User: The target is transcription antitermination factor NusB, from Bacteriovoracales.

Target sequence: MKNQAFNNKSAARRFAFKFIYKLFLKDFKAELEEYKNDIGKLKADIEMFEESYMKEDEEHHDNDINPSVQNFGNKLITGVIKNFPEIKETASTYILKRSFDSVDAIERAILCLGTYEIKFEETPNNVAINEYINLVKSYGKDESKSFVNGILDKVSKAQ

Starting minibinder sequence: GALDVLVDIITKDPDMAKKLRKVAKKHFRKAMRKARKLKSEKEHERVLGKAHRKFYKEAKKKLNKKQLKDFLKVMKKLTEEDVVRWLLVKMGLR

Modelled complex:
């Protein structure tokens, strides 16, 4: 049985994933530039997303997001945004036959977060890889698992 | 909710966003409730895809000339598949 701190970090990764994924459905370059010029906008957008995180239908604003989830989730999102050029370059090194921008948006989001966490956080590499593989199993296509795993494994070994 | 975020993905213009929220709520709410009761990804895609097509058709009628031009440009890149997958991911169904 995993403890509360572990469960909170998994929830934070899931929250961060959905936020980054939505950015890739927008004009990501424009969003990145806006956040660079106004970090308060990023903070406000994260807060709005927290409010929208709950499922619709017969709205219960059952806030599963406690302070620990919010703190780590915000750290992950902000870290990807602040370090995006390096993260993109690192992940792109191991993407064969395609550009980073042509990768499926769900896979892109998971690769960004996984690469960020492996390079910049103290999370053991095997834990980080396993967590992001769980996200791709939940949300990605059948072939996404091996693609994401292959890239994150190589990022991990290069550290 | 999920529909507010979907409209934010489409536009930052407040007037356009207000129009699109009305149209999105009209066509997606029932479909989203139905999707929660279905188990297969294929049925999720069918139900939400139909709602998207109704949303798209009515949105074009409600937008002024400039808003329509902007909408069509965005929706050329943001396909029906993208919208349906976003909703399923946000809803926790995919």
């Amino acid at each position: 049985m995993k403890n509360q701190a572990f469960n909170n970090k998994s929830a934070a990764r899931r929250f961060a994933f959905k936020f980054i994924y939505k950015l890739f459905l927008k004009d990501f370059k424009a969003e990145l530039e806006e956040y660079k010029n106004d970090i308060g906008k990023l903070k406000a957008d994260i807060e709005m997303f927290e409010e929208s995180y709950m499922k619709e239908d017969e709205e219960h604003h059952d806030n599963d997001i406690n302070p620990s989830v919010q703190n780590f989730g915000n750290k992950l999102i902000t870290g990807v945004i602040k370090n995006f050029p390096e993260i993109k370059e690192t992940a792109s090194t191991y993407i064969l036959k395609r550009s980073f921008d042509s990768v499926d948006a769900i896979e892109r989001a998971i690769l960004c977060l996984g690469t960020y966490e492996i390079k910049f956080e103290e999370t053991p590499n095997n834990v980080a890889i396993n967590e992001y593989i769980n996200l791709v199993k939940s949300y990605g296509k059948d072939e996404s698992k091996s693609f994401v795993n292959g890239i994150l494994d190589k990022v991990s070994k290069a550290q | 909710g999920a529909l507010d975020v979907l409209v934010d993905i489409i536009t930052k213009d407040p007037d356009m966003a207000k129009k699109l929220r009305k149209v999105a709520k009209k066509h997606f709410r029932k479909a989203m409730r139905k999707a929660r009761k279905l188990k297969s990804e294929k049925e999720h895609e069918r139900v939400l895809g139909k709602a998207h097509r109704k949303f798209y058709k009515e949105a074009k009628k409600k937008l002024n000339k400039k808003q329509l031009k902007d909408f069509l440009k965005v929706m050329k890149k943001l396909t029906e598949e993208d919208v349906v997958r976003w909703l399923l991911v946000k809803m926790g169904l995919r």

Reply: All structures and binding outcomes here come from computation, not from experiment.

User: Does the binder mutation D82I weaken binding?

Reply: Yes, it is predicted to weaken it greatly. D82, in binder helix 5, rests against target L25. Isoleucine only grazes target Y21 and L25, and the binder shifts position. A hydrophobic residue might seem a natural partner for leucine, but this branched shape may fit poorly.

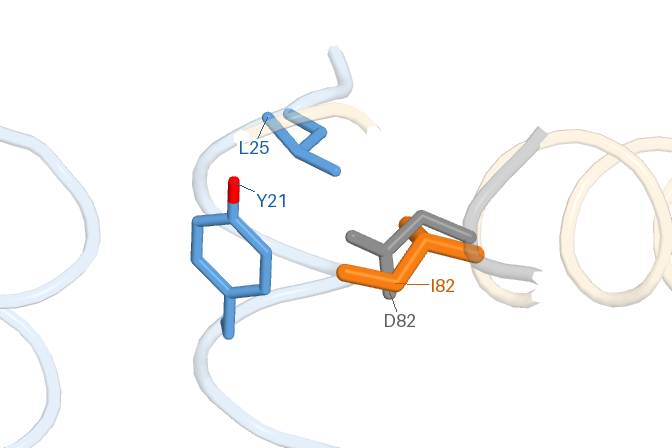
D82I near target Y21 and L25, with the old binder overlaid on the new pose, the old side chain gray, the new one orange and target residues blue. The close-ups each come from a single predicted structure, whose polar contacts are dashed; the text goes by what most predictions agree on, which may be fewer bonds.

User: Does R85Q leave binding unchanged?

Reply: No, predicted binding goes down. R85, in helix 5, forms a salt bridge with target D104 and lies against I106. Neutral, shorter glutamine loses both and just brushes target Y21. That probably outweighs any relief from removing a positive charge near target K141.

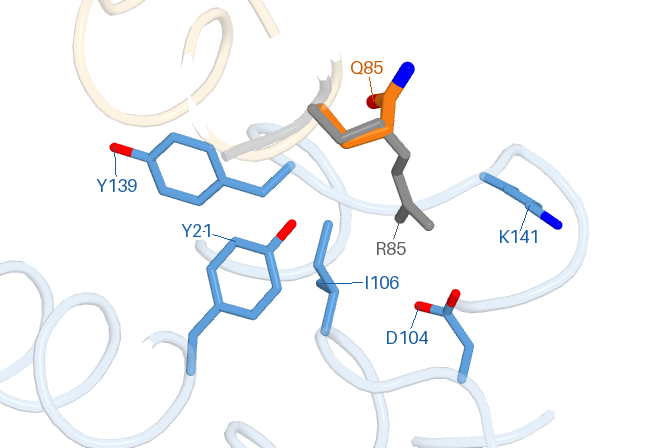
R85Q with target Y21, D104, I106, Y139 and K141.

User: Give a verdict on L78W: tighter, looser, or the same binding?

Reply: Much looser, by prediction. Binder loop residue L78 sits against target L25. Tryptophan does too, but binder D82 loses its hold on that leucine, while binder D8 gains contacts with target K22 and M48. The bulky ring may disturb the fit around L25.

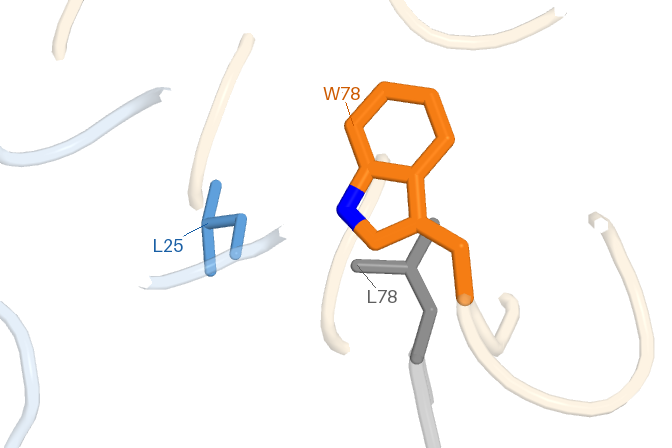
L78W beside target L25.

User: Is L78I likely to strengthen binding?

Reply: No, it is predicted to weaken it. Isoleucine matches leucine in size but branches closer to the backbone, and it hardly reaches target L25. Together with L78W, this suggests that the position needs the right shape as well as hydrophobicity.

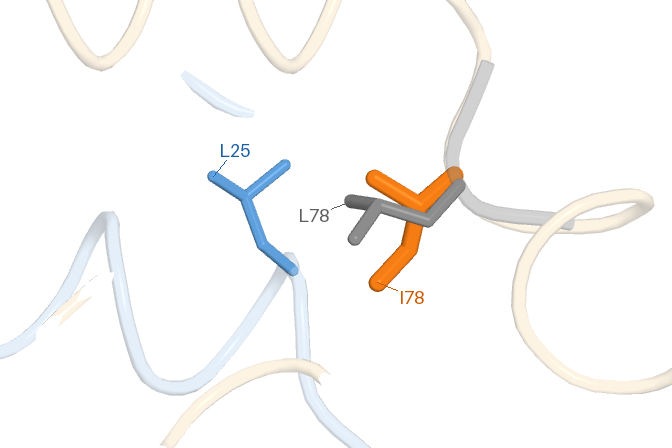
L78I beside target L25.

User: Explain what W86Y does to binding.

Reply: It impairs modelled binding. W86, in helix 5, spans target Y21, K22, L25 and F49. Tyrosine keeps only Y21 and L25. Its smaller ring or its polar hydroxyl could be responsible, and this mutant alone cannot separate the two.

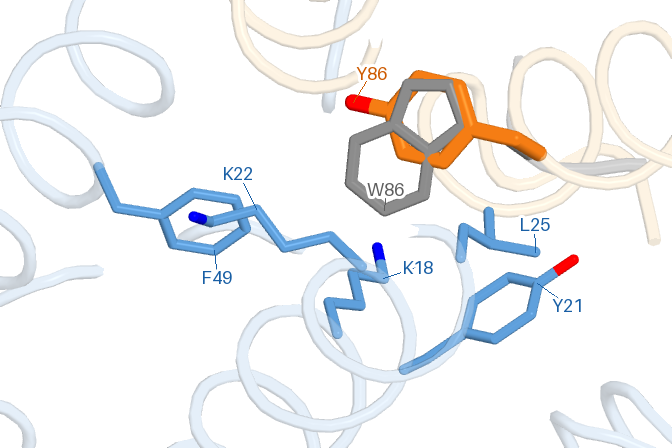
W86Y with target K18, Y21, K22, L25 and F49.

User: What would you expect V5I to do to binding strength, if anything?

Reply: I expect it to weaken binding. V5, in helix 1, touches target F49, and isoleucine adds K22 and S52. However, binder V89 loses its backbone hydrogen bond to target K18, and binder K90 comes off F49. The extra bulk may unsettle helix 5.

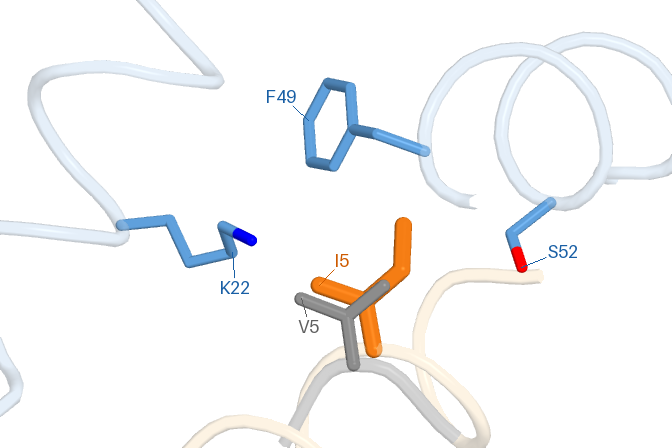
V5I with target K22, F49 and S52.

User: Does W86F weaken binding?

Reply: No, predicted binding looks about the same. Like tyrosine, phenylalanine keeps target Y21 and L25 and gives up K22 and F49. Those losses alone therefore cannot explain W86Y, whose hydroxyl is the likelier problem on this largely nonpolar patch. The parent sequence keeps W86.

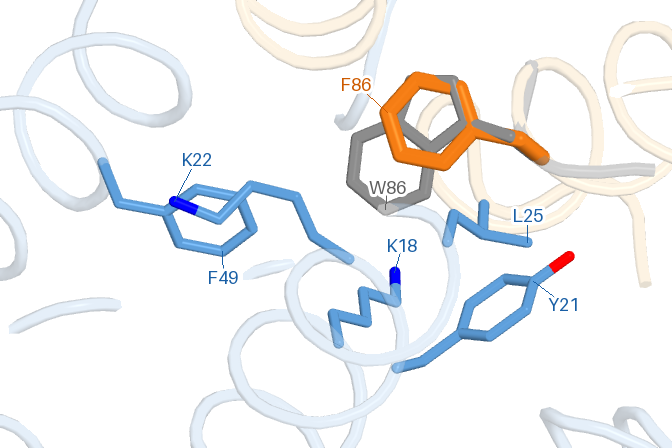
W86F with target K18, Y21, K22, L25 and F49.

User: Does K90W leave binding unchanged?

Reply: No, predicted binding goes up. K90, in helix 5, lies against target F49 and Y53. Tryptophan keeps these, extends to S52, E59 and H60, and makes a backbone hydrogen bond with H60. Binder A2 and M32 also settle against target E59, although binder V89 loses its hydrogen bond to target K18. The broad ring seems to link the aromatic patch with the adjoining target loop. K90W joins the parent sequence.

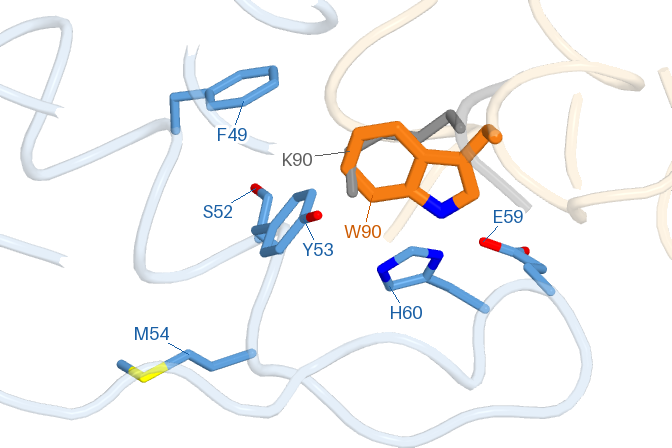
K90W with target F49, S52, Y53, M54, E59 and H60.

User: What is the verdict on I9W: tighter, looser, or the same?

Reply: Far looser, in the model. I9, in helix 1, nestles against target K22, L25 and K26. Tryptophan loses K26, and the salt bridge from binder D8 to that lysine goes too. Binder A2 and R36 also lose contacts with target E59. The ring is probably too large for this spot.

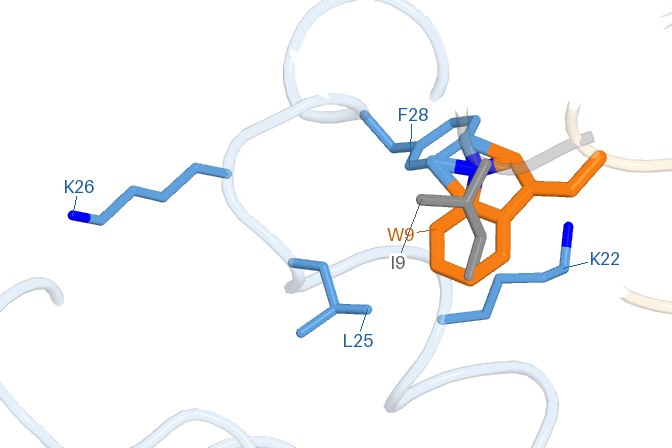
I9W with target K22, L25, K26 and F28.

User: Is R36F likely to strengthen binding?

Reply: No, it is predicted to be roughly neutral. R36, in helix 2, hydrogen bonds to the backbone of target E58 and E59. Phenylalanine instead leans on target H60, perhaps an even trade. The parent sequence retains R36.

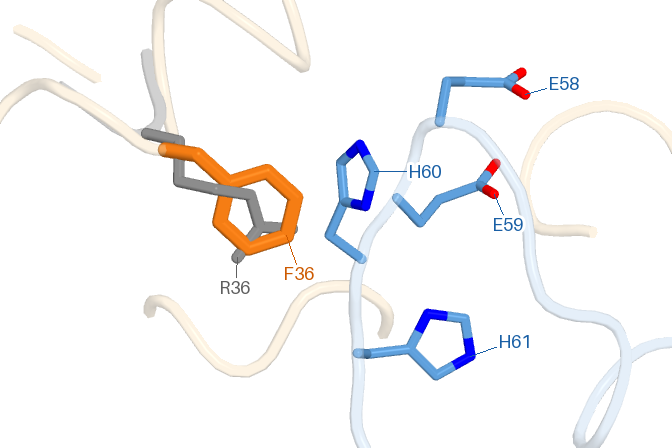
R36F with target E58, E59, H60 and H61.

User: Explain how I9Q affects binding.

Reply: It severely impairs predicted binding. Glutamine touches target K22 and hydrogen bonds to its backbone, but lacks isoleucine's contacts with L25 and K26. Contacts at the binder's N-terminus also rearrange. The new hydrogen bond appears to be a poor replacement for compact nonpolar packing.

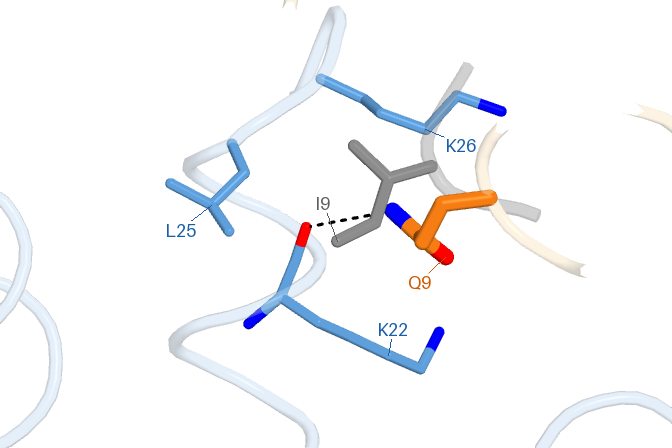
I9Q with target K22, L25 and K26.

User: What would you expect R94A to do, if anything?

Reply: I expect little change in binding. The binder's C-terminal R94 only skims target S138, Y139 and K141, so it probably contributes little. Alanine rests on Y139, while binder A2 loses a backbone hydrogen bond to target E59. The mutation is not kept.

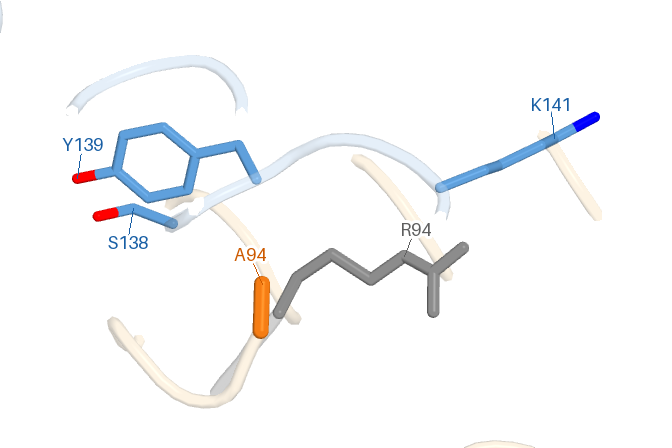
R94A with target S138, Y139 and K141.

User: Does G92D weaken binding?

Reply: No, it is predicted to strengthen it. G92, in the binder's C-terminal loop, has no lasting contact with the target. Aspartate forms a salt bridge with target K18 and a hydrogen bond with Y139, and binder W90 gains a backbone hydrogen bond to K18. These gains apparently outweigh repulsion from nearby target D62. The parent sequence now carries K90W+G92D.

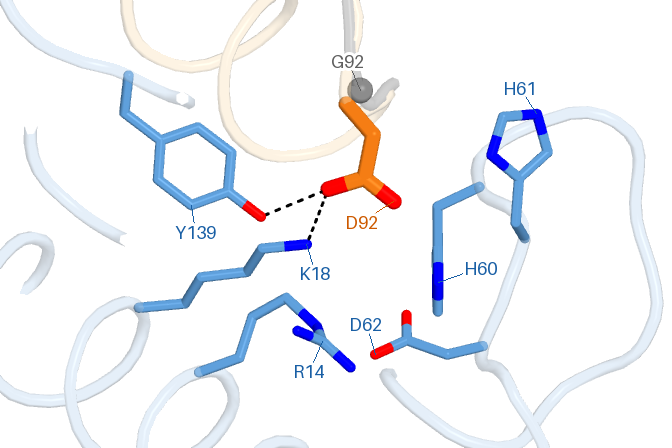
G92D with target R14, K18, H60, H61, D62 and Y139.

User: Does D92W leave binding unchanged?

Reply: No, computed binding goes down. Tryptophan gives up aspartate's bonds to target K18 and Y139 and makes only glancing contact with H60. The backbone bond from binder W90 to K18 also disappears. This suggests that the benefit of D92 comes from its charge and hydrogen bonding more than from filling space.

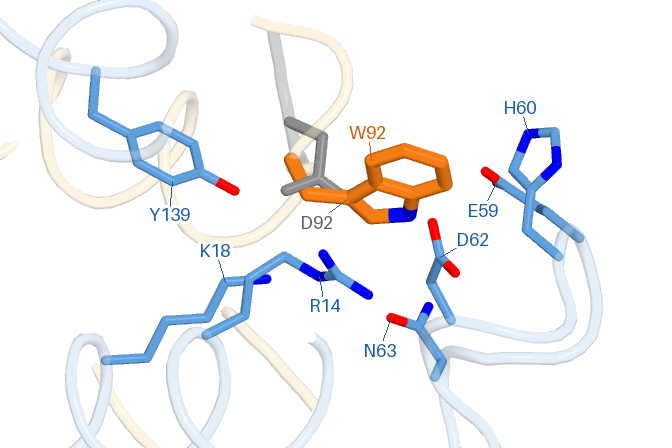
D92W with target R14, K18, E59, H60, D62, N63 and Y139.

User: Give a verdict on L3I: tighter, looser, or the same?

Reply: About the same, by prediction. L3, in helix 1, scarcely meets target E59, and isoleucine makes no persistent target contact, so little seems to be at stake. The parent sequence keeps L3.

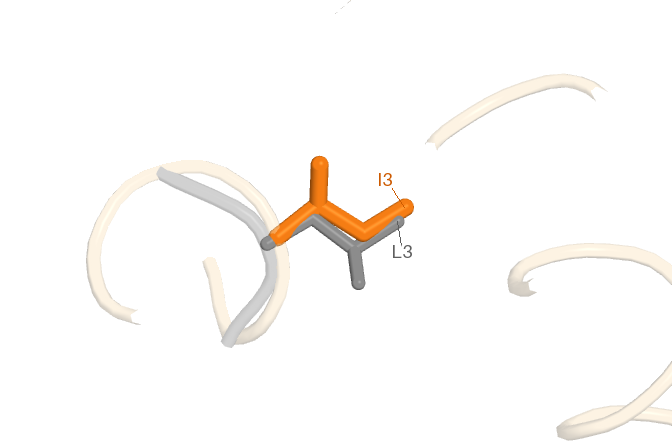
L3I, with no target residue close enough to be drawn.

User: Which design is best overall, and what does this target want from a binder?

Reply: The best is K90W+G92D, with a confidently modelled interface and far better predicted binding than the starting design.

Its sequence is: GALDVLVDIITKDPDMAKKLRKVAKKHFRKAMRKARKLKSEKEHERVLGKAHRKFYKEAKKKLNKKQLKDFLKVMKKLTEEDVVRWLLVWMDLR

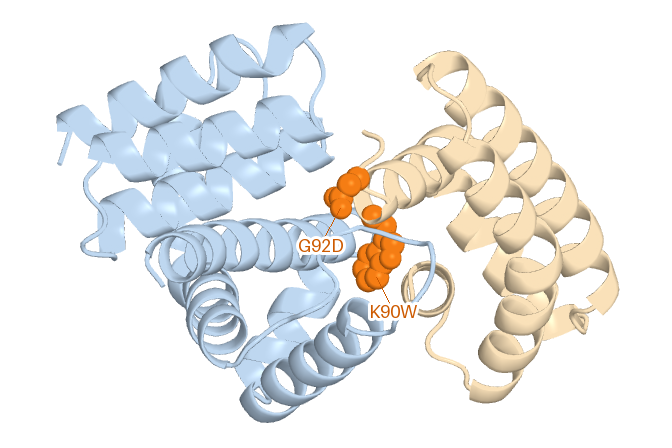
The final complex, with the target pale blue, the binder pale orange and the side chains changed from the start as orange spheres.

The predictions favor closely fitted nonpolar side chains around target Y21, K22, L25 and F49: binder V5, I9 and L78, with tryptophan or phenylalanine at 86. Binder V89, never varied, extends this surface to target F17 and Y139. A large aromatic is favored at binder position 90, where it can reach from target F49 and Y53 to E59 and H60.

Among polar residues, they favor aspartate at binder position 92, facing target K18 and Y139, along with the original D82 and R85. Binder D8 and K12 form salt bridges with target K26 and with E31 and E34, respectively, though neither is tested. Binder positions 3, 36 and 94 tolerate the substitutions tried.

The predictions argue against extra bulk at binder positions 5, 9 and 78, isoleucine at 78 or 82, glutamine at 9 or 85, a ring hydroxyl at 86, and trading the aspartate at 92 for tryptophan.